The target is a DUF6957 domain-containing protein from Pseudomonadaceae.

Target sequence: MDELNKLGELLYGPGEAMQGTEMSVEDAIEFVQERYPSRPFCLVRDWIWIDLELPDRLIQEVQNDQQQPVLLYAHNVVHDYAERFPAPGSYVRTTLLVSFSEGFIFQTRNTVYVLLGTGKRKRAKPEVLRGLF

Starting nanobody, numbered sequentially along the chain: QVQLVESGGALVQPGGSLRLSCAASGFTKRIKFMRWYRQAPGKEREWVAGMYSRRGTTSYEDSVKGRFTISRDDARNTVYLQMNSLKPEDTAVYYCNVIERKEYWGQGTQVTVSS

Predicted complex (target, then binder):
């Protein structure tokens, strides 16, 4: 019950504004296809950058694996090049961040996410995110 | 043949200003994606600013926001980087980058900020 309330606050509550790109969908697709050829990619709106609250030992394990303790949740998948999501407007929760570049390119091991428009930046413990399954 | 030629790098005192230019030639289409990178001695090349549409959608690295401005002149096929309030940590070779089916790089222009 308490975790459900925390999930609601994480997904729908206020947070620090974070700016992505104001590129059009058409321009963003063109950019990613030319910059990251052959990489699966996904354009998202209404996204939340989530800094994971982890014990120091787990932070170190994540960083040793060339990642950062950060996830992205997006309410709105606008475009999915690999067509892995069933319909426009699907949500997504990513795996851990590998690289963030140019202020709007969020790369995981398997996917390039383009952060369209304004999103939010928040902190959460991993157990709060278990409710997303 | 595609070429990017940077110019305008100079030695300047802290607090000063410079305007870098990148003249682009040999592209078959009007250039849409233009970026500036820099590389300080002993460091990796880092992104500084980018223009991501013909209508002027821009992004900047946090340490240069409010001080640097990227712009373009379509008639001259040239990209500019106006650099104000320069600091010693801005000292680097500055590179123009264009994406048109692939990445193209210029040879760089040296900016030195020293008292």

Every structure and every effect on binding described here comes from computation, not experiment.

With binder phenylalanine 33 changed to leucine, tyrosine 52 to histidine and serine 59 to glutamine, predicted binding is greatly reduced. In the starting design, Phe33 of CDR1 lies against target Glu30 and Phe31. In CDR2, Tyr52 covers target Met23, Phe31 and Phe104 and hydrogen-bonds to Glu102, while Ser59 is peripheral. The variant has no reliable binding pose, perhaps because two large rings give way to smaller side chains.

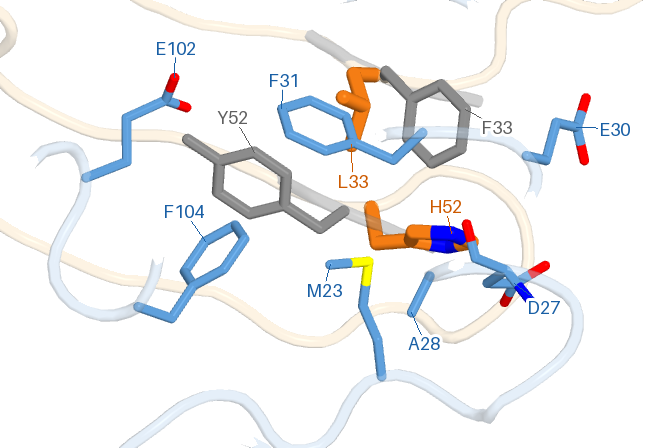
Tyrosine 52 to histidine and phenylalanine 33 to leucine are overlaid on the earlier pose, with old side chains gray, new ones orange and target residues, including Phe31 and Glu102, blue. Only one of the repeated predictions is pictured each time, with dashes for its possible hydrogen bonds; the discussion ignores those that don't recur across predictions.

Relative to the starting design, serine 59 to isoleucine makes the modelled interaction much weaker. Serine only grazes target Glu102 and Phe104, whereas isoleucine presses against Phe104. Elsewhere, binder Lys32 loses its salt bridge to target Asp27, and binder Thr57 and Ile99 part from target Glu22 and Phe31, respectively. The branched side chain may unsettle the wider fit.

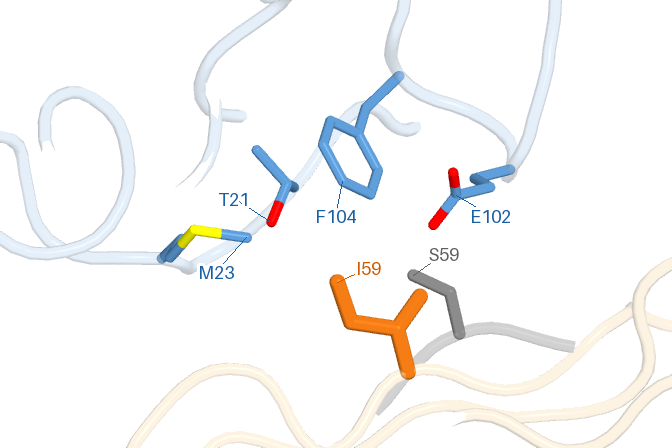
Serine 59 to isoleucine is shown beside target Glu102 and Phe104.

If phenylalanine 33 is changed to tyrosine and isoleucine 99 to threonine, binding is expected to be far poorer. Tyr33 hydrogen-bonds to the backbone of target Phe31, and the binder shifts. In CDR3, Ile99 rests against target Phe31, Glu34 and Arg35, a helical surface that the smaller, more polar threonine scarcely reaches. Either mutation could be responsible.

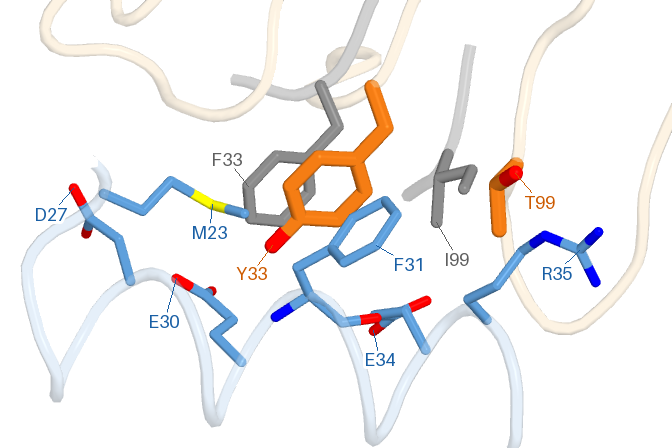
Phenylalanine 33 to tyrosine and isoleucine 99 to threonine appear with target Phe31, Glu34 and Arg35.

In the isoleucine 99 to arginine variant, the predicted association is much weaker than in the starting design. No dependable pose emerges. A long, positive side chain probably suits neither the ring of target Phe31 nor the like charge of target Arg35, both of which isoleucine contacts.

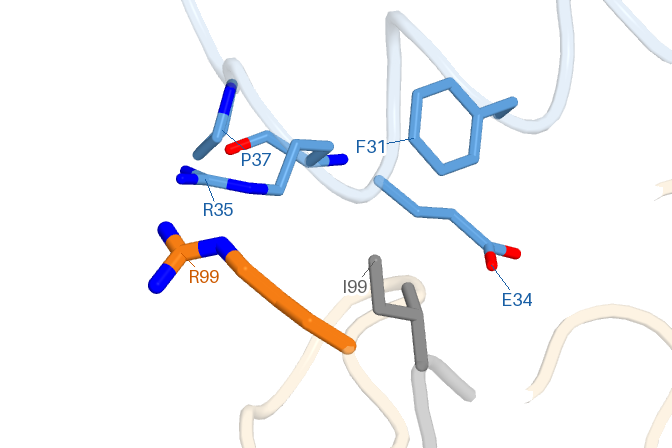
Isoleucine 99 to arginine is overlaid on the earlier pose near target Phe31 and Arg35.

Phenylalanine 33 to lysine, tyrosine 52 to phenylalanine and serine 53 to glutamine send computed binding sharply down. The variant cannot be placed with confidence. It introduces a charge where a ring meets target Phe31, removes the hydroxyl that bonds to target Glu102, and enlarges a CDR2 residue beside target Asp27. These possible costs cannot be separated.

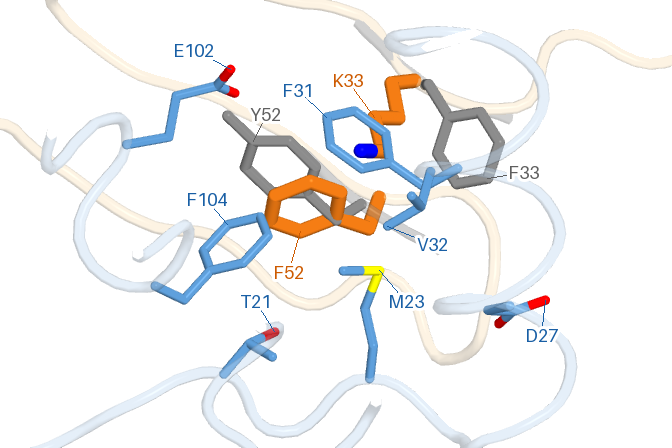
Phenylalanine 33 to lysine and tyrosine 52 to phenylalanine are overlaid on the earlier pose near target Phe31 and Glu102.

Serine 53 to glycine reads as a gain in predicted affinity. Both residues merely brush target Asp27, and binder Lys32 loses its salt bridge to that residue, so the contacts do not explain the gain. Glycine may let CDR2 adopt a more comfortable backbone shape. This variant becomes the current lead.

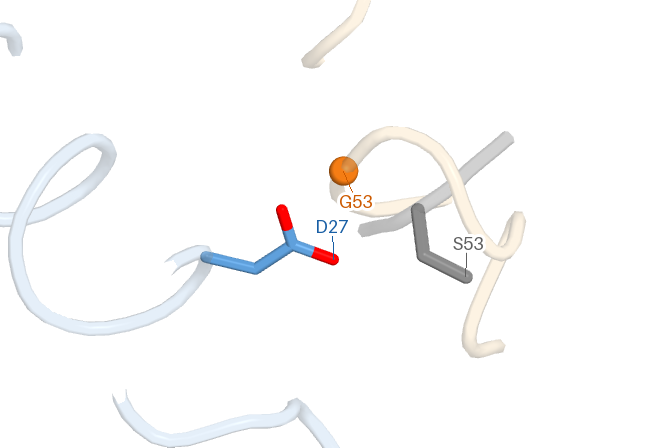
Serine 53 to glycine is shown beside target Asp27.

After lysine 32 to methionine, phenylalanine 33 to isoleucine and arginine 54 to alanine, modelled binding is greatly reduced. Methionine cannot keep the salt bridge from CDR1 to target Glu30, isoleucine offers no ring to target Phe31, and alanine removes a CDR2 charge near target Asp27. No convincing pose remains, possibly because this acidic helix needs both positive and aromatic partners.

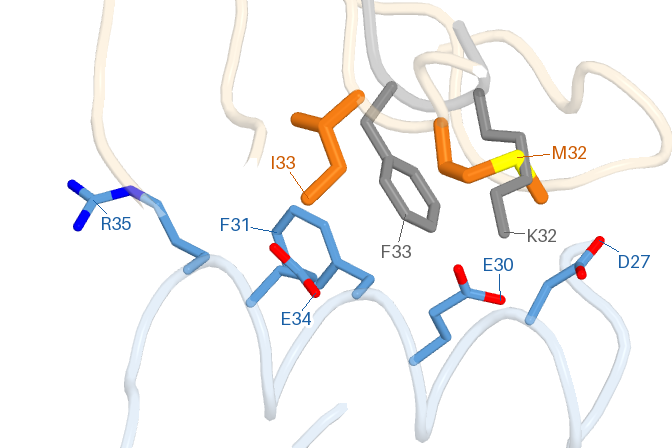
Phenylalanine 33 to isoleucine and lysine 32 to methionine appear with target Asp27, Glu30 and Phe31.

Relative to the current lead, isoleucine 99 to leucine with glutamate 100 to arginine makes the predicted interaction stronger. Leu99 retains the contacts with target Phe31, Glu34 and Arg35, and its CDR3 neighbor still only skims target Glu34. Farther away, binder Arg54 gains a salt bridge to target Asp27. Leucine's shape may help, as may the charge reversal near an acidic surface. Both mutations are carried forward.

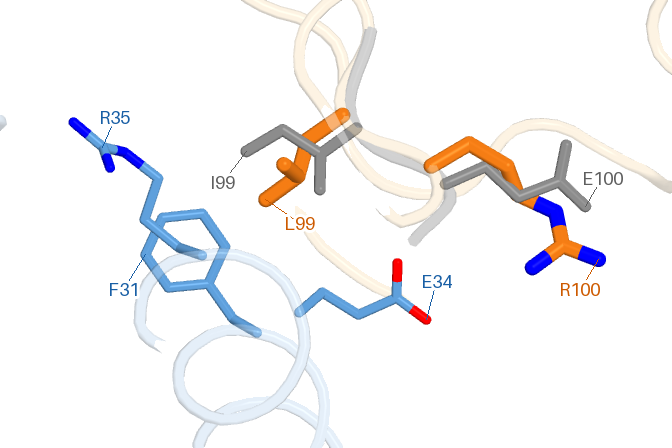
Isoleucine 99 to leucine and glutamate 100 to arginine appear with target Phe31, Glu34 and Arg35.

If phenylalanine 33 is changed to serine and arginine 54 to leucine, binding is expected to be poorer. In the current lead, Arg54 forms salt bridges with target Glu26, Asp27 and Glu30, plus a backbone hydrogen bond to Asp27. Leucine keeps none of these. Ser33 still meets target Phe31 but no longer Glu30, and a salt bridge gained between binder Glu103 and target Arg35 apparently does not compensate.

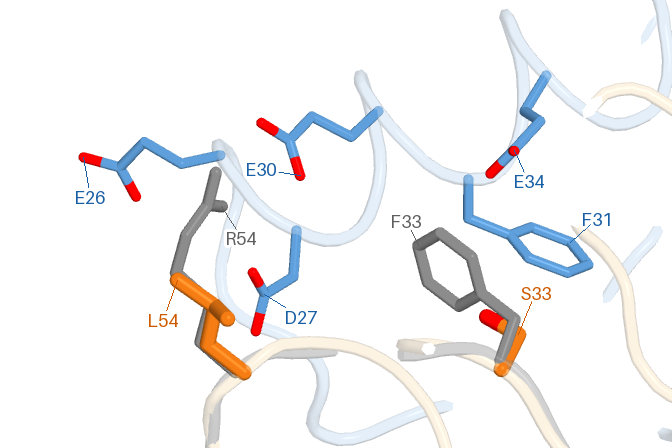
Phenylalanine 33 to serine and arginine 54 to leucine appear with target Glu26, Asp27, Glu30 and Phe31.

In the variant with binder arginine 35 changed to tryptophan and arginine 54 to phenylalanine, the computed association is weaker than in the current lead. Trp35, in CDR1, removes a like-charge encounter with target Arg35 and reaches target Phe31, but trades the salt bridge to target Glu102 for a hydrogen bond. Binder Leu99 loses touch with Phe31, and Phe54 keeps only the backbone bond to target Asp27. The lost charge pairs plausibly outweigh the new contacts.

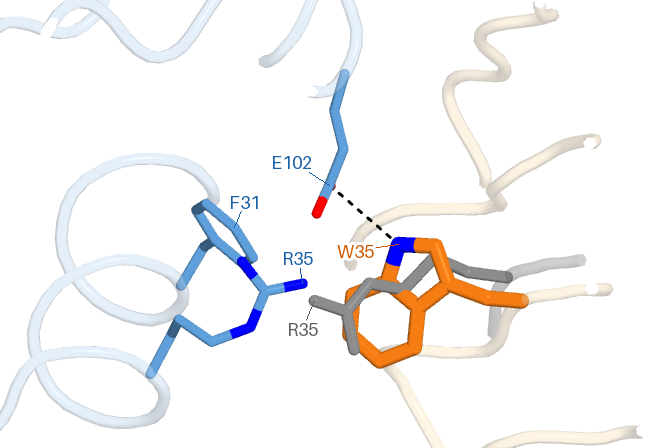
Binder arginine 35 to tryptophan is shown with target Phe31, Arg35 and Glu102.

Arginine 101 to glycine with glutamate 103 to aspartate leaves predicted binding flat. CDR3 residue 101 hydrogen-bonds to target Glu34 through its backbone, which glycine preserves. Glu103 hardly reaches target Arg35 in the current lead, so little seems lost when the shorter aspartate makes no lasting contact. Neither mutation is kept.

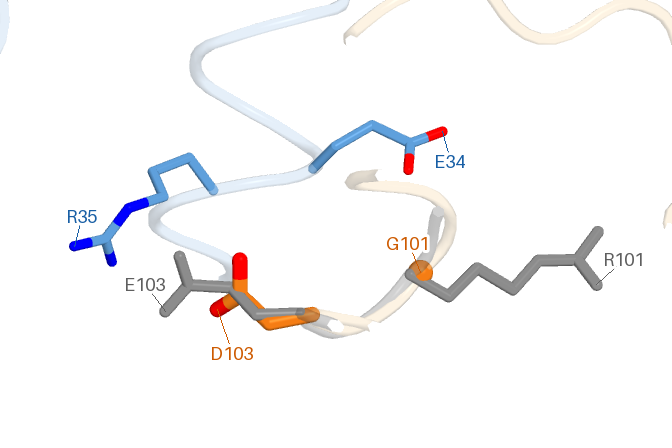
Arginine 101 to glycine and glutamate 103 to aspartate appear with target Glu34 and Arg35.

The combination of phenylalanine 33 to leucine, glycine 53 to phenylalanine and arginine 55 to lysine reads as a large loss in predicted affinity. The variant finds no trustworthy pose. Lysine conserves the charge of a CDR2 residue that only grazes target Ser24 and Asp27, so likelier causes are the missing ring beside target Phe31 and the added bulk at binder position 53.

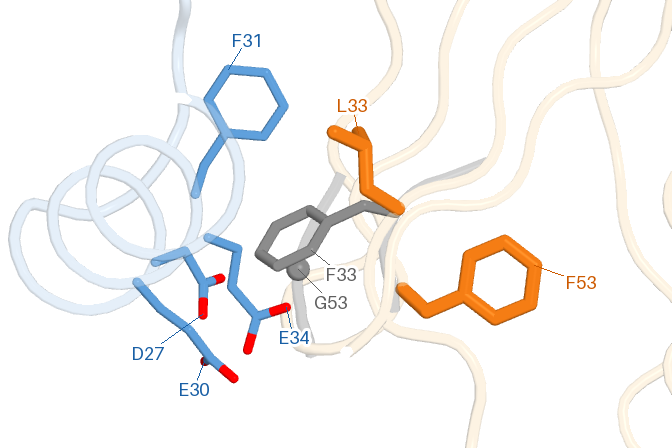
Phenylalanine 33 to leucine and glycine 53 to phenylalanine are overlaid on the earlier pose near target Asp27 and Phe31.

After phenylalanine 33 to leucine and arginine 55 to methionine, modelled binding is reduced. Leu33 touches target Phe31 and Glu34 instead of Glu30 and Phe31, while Met55 stays marginal. Binder Lys32 no longer lies against target Glu30, nor binder Leu99 against target Phe31. This suggests that hydrophobicity alone does not replace the flat ring, although the lost charge at position 55 may contribute.

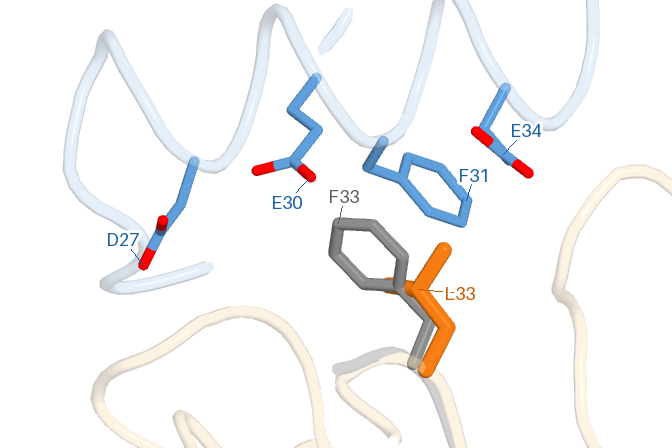
Phenylalanine 33 to leucine is shown with target Glu30, Phe31 and Glu34.

Relative to the current lead, arginine 101 to glycine alone makes the predicted interaction neither stronger nor weaker. The backbone bond to target Glu34 again survives, implying that the side chain is dispensable. Binder Ser59 gains a hydrogen bond to the backbone of target Glu102, while binder Lys32 and Thr57 lose some packing. The mutation is not retained.

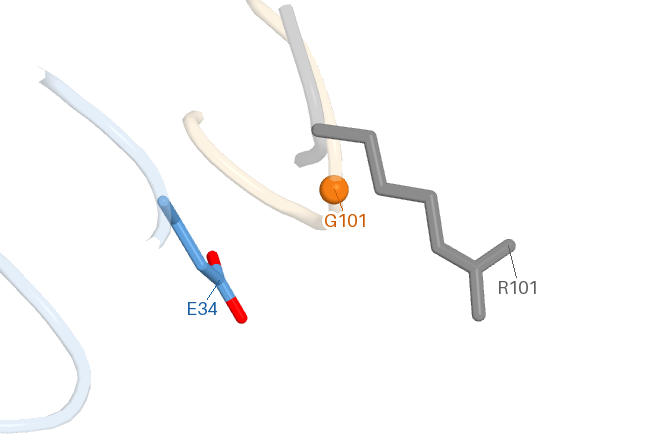
Arginine 101 to glycine is shown beside target Glu34.

If tyrosine 52 is changed to isoleucine, arginine 55 to leucine and glutamate 103 to tyrosine, binding is expected to be far poorer. The binder moves to a different surface, with Ile52 against target Leu4 and Leu7, Leu55 against target Tyr91 and Leu132, and Tyr103 bonded to target Glu9. Of the three residues replaced, only Tyr52 is substantially engaged at the original site, so its loss is the likeliest cause.

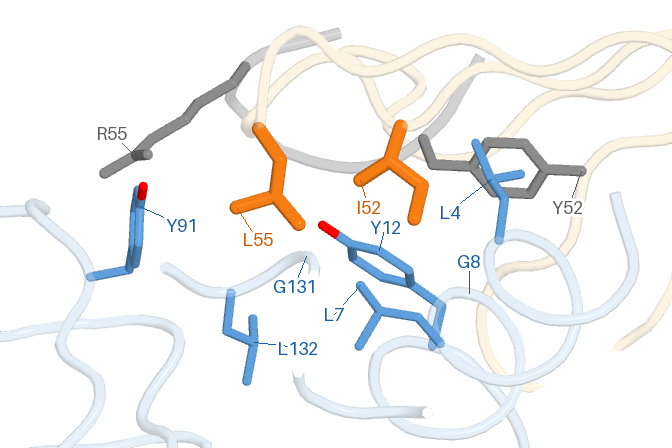
Tyrosine 52 to isoleucine and arginine 55 to leucine appear near target Leu4, Leu7, Tyr91 and Leu132, with the old binder overlaid on the variant's pose.

In the variant with binder arginine 35 changed to histidine and leucine 99 to phenylalanine, the computed association is much weaker than in the current lead. His35 meets target Phe31 but lacks the salt bridge to Glu102, and Phe99 retains only target Arg35 among leucine's partners. Although binder Trp47 and Ser59 gain contacts, Tyr52 loses its hydrogen bond to target Glu102 and Arg54 its bonds to target Asp27. The disturbance thus appears to spread across the interface.

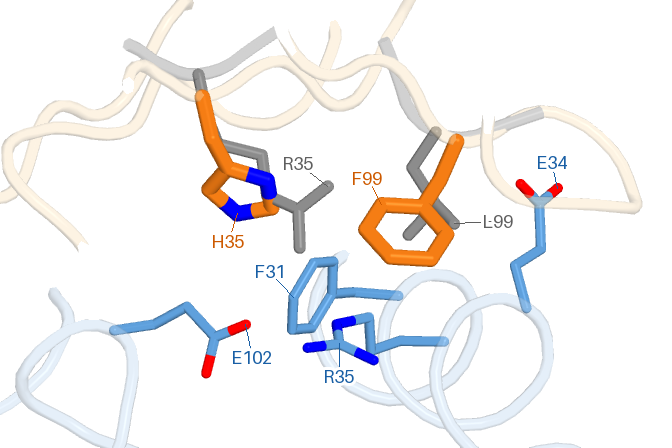
Leucine 99 to phenylalanine and binder arginine 35 to histidine appear with target Phe31, Arg35 and Glu102.

Arginine 55 to asparagine, glycine 56 to aspartate and threonine 57 to alanine, all in CDR2, send predicted binding up. Asn55 replaces a glancing contact with a hydrogen bond to the backbone of target Glu22, a natural role for a short amide beside a loop. Asp56, like the glycine, makes no stable contact, and Ala57 keeps threonine's place against target Glu22 and Met23. Binder Tyr52 now also rests on target Glu102 and Ser59 bonds to its backbone, though Lys32 loses packing against target Glu30. CDR2 may sit more snugly, but no single mutation can take the credit. All three are kept.

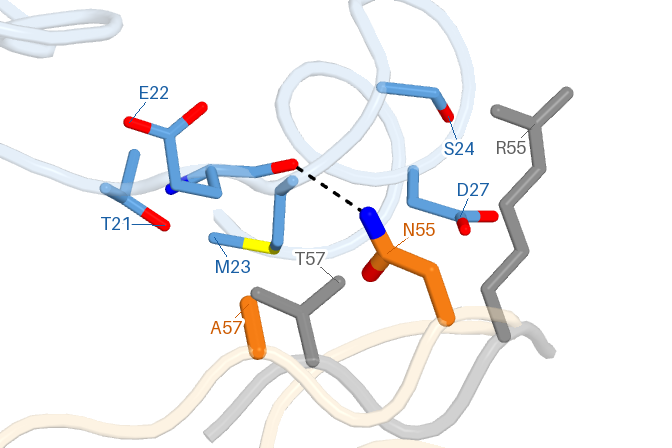
Threonine 57 to alanine and arginine 55 to asparagine appear with target Glu22, Met23 and Ser24.

This variant is the best overall and is predicted to bind far better than the starting design, with a confidently modelled interface. Its new residues are Gly53, Asn55, Asp56, Ala57, Leu99 and Arg100.

Final sequence: QVQLVESGGALVQPGGSLRLSCAASGFTKRIKFMRWYRQAPGKEREWVAGMYGRNDATSYEDSVKGRFTISRDDARNTVYLQMNSLKPEDTAVYYCNVLRRKEYWGQGTQVTVSS

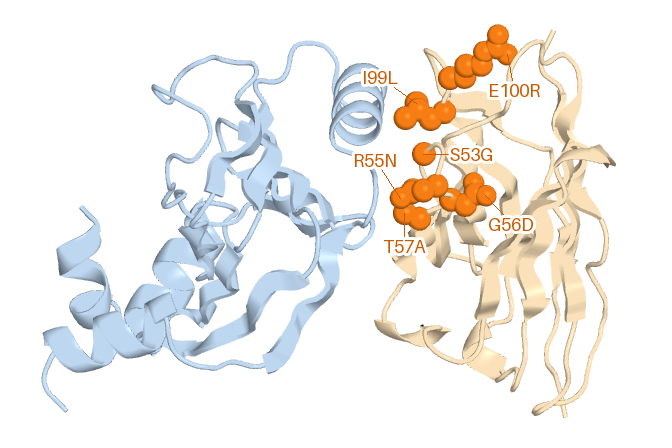
The final complex shows the target in pale blue and the binder in pale orange, with side chains that differ from the start as orange spheres.

The predictions favor a binder that surrounds target Phe31 with well-fitted nonpolar side chains: phenylalanine at 33, leucine or isoleucine at 99, and tyrosine at 52, which also covers target Met23 and Phe104 and bonds to Glu102. Every variant altering 33 or 52 fares worse, although each carries other mutations too. Around this core, the models favor positive partners for the target's acids, pairing binder Lys32 with Glu30, binder Arg54 with Asp27, and binder Arg35 with Glu102, on which framework Trp47 also rests.

Elsewhere in CDR2, the predictions prefer compact residues: glycine at 53, serine at 59 and, as a group, asparagine, aspartate and alanine at 55 to 57. Position 101 seems to need only its backbone. The models argue against arginine at 99 and isoleucine at 59 and, less directly, against threonine or phenylalanine at 99, bulk at 53, and trading the salt-bridging residues for hydrophobic ones.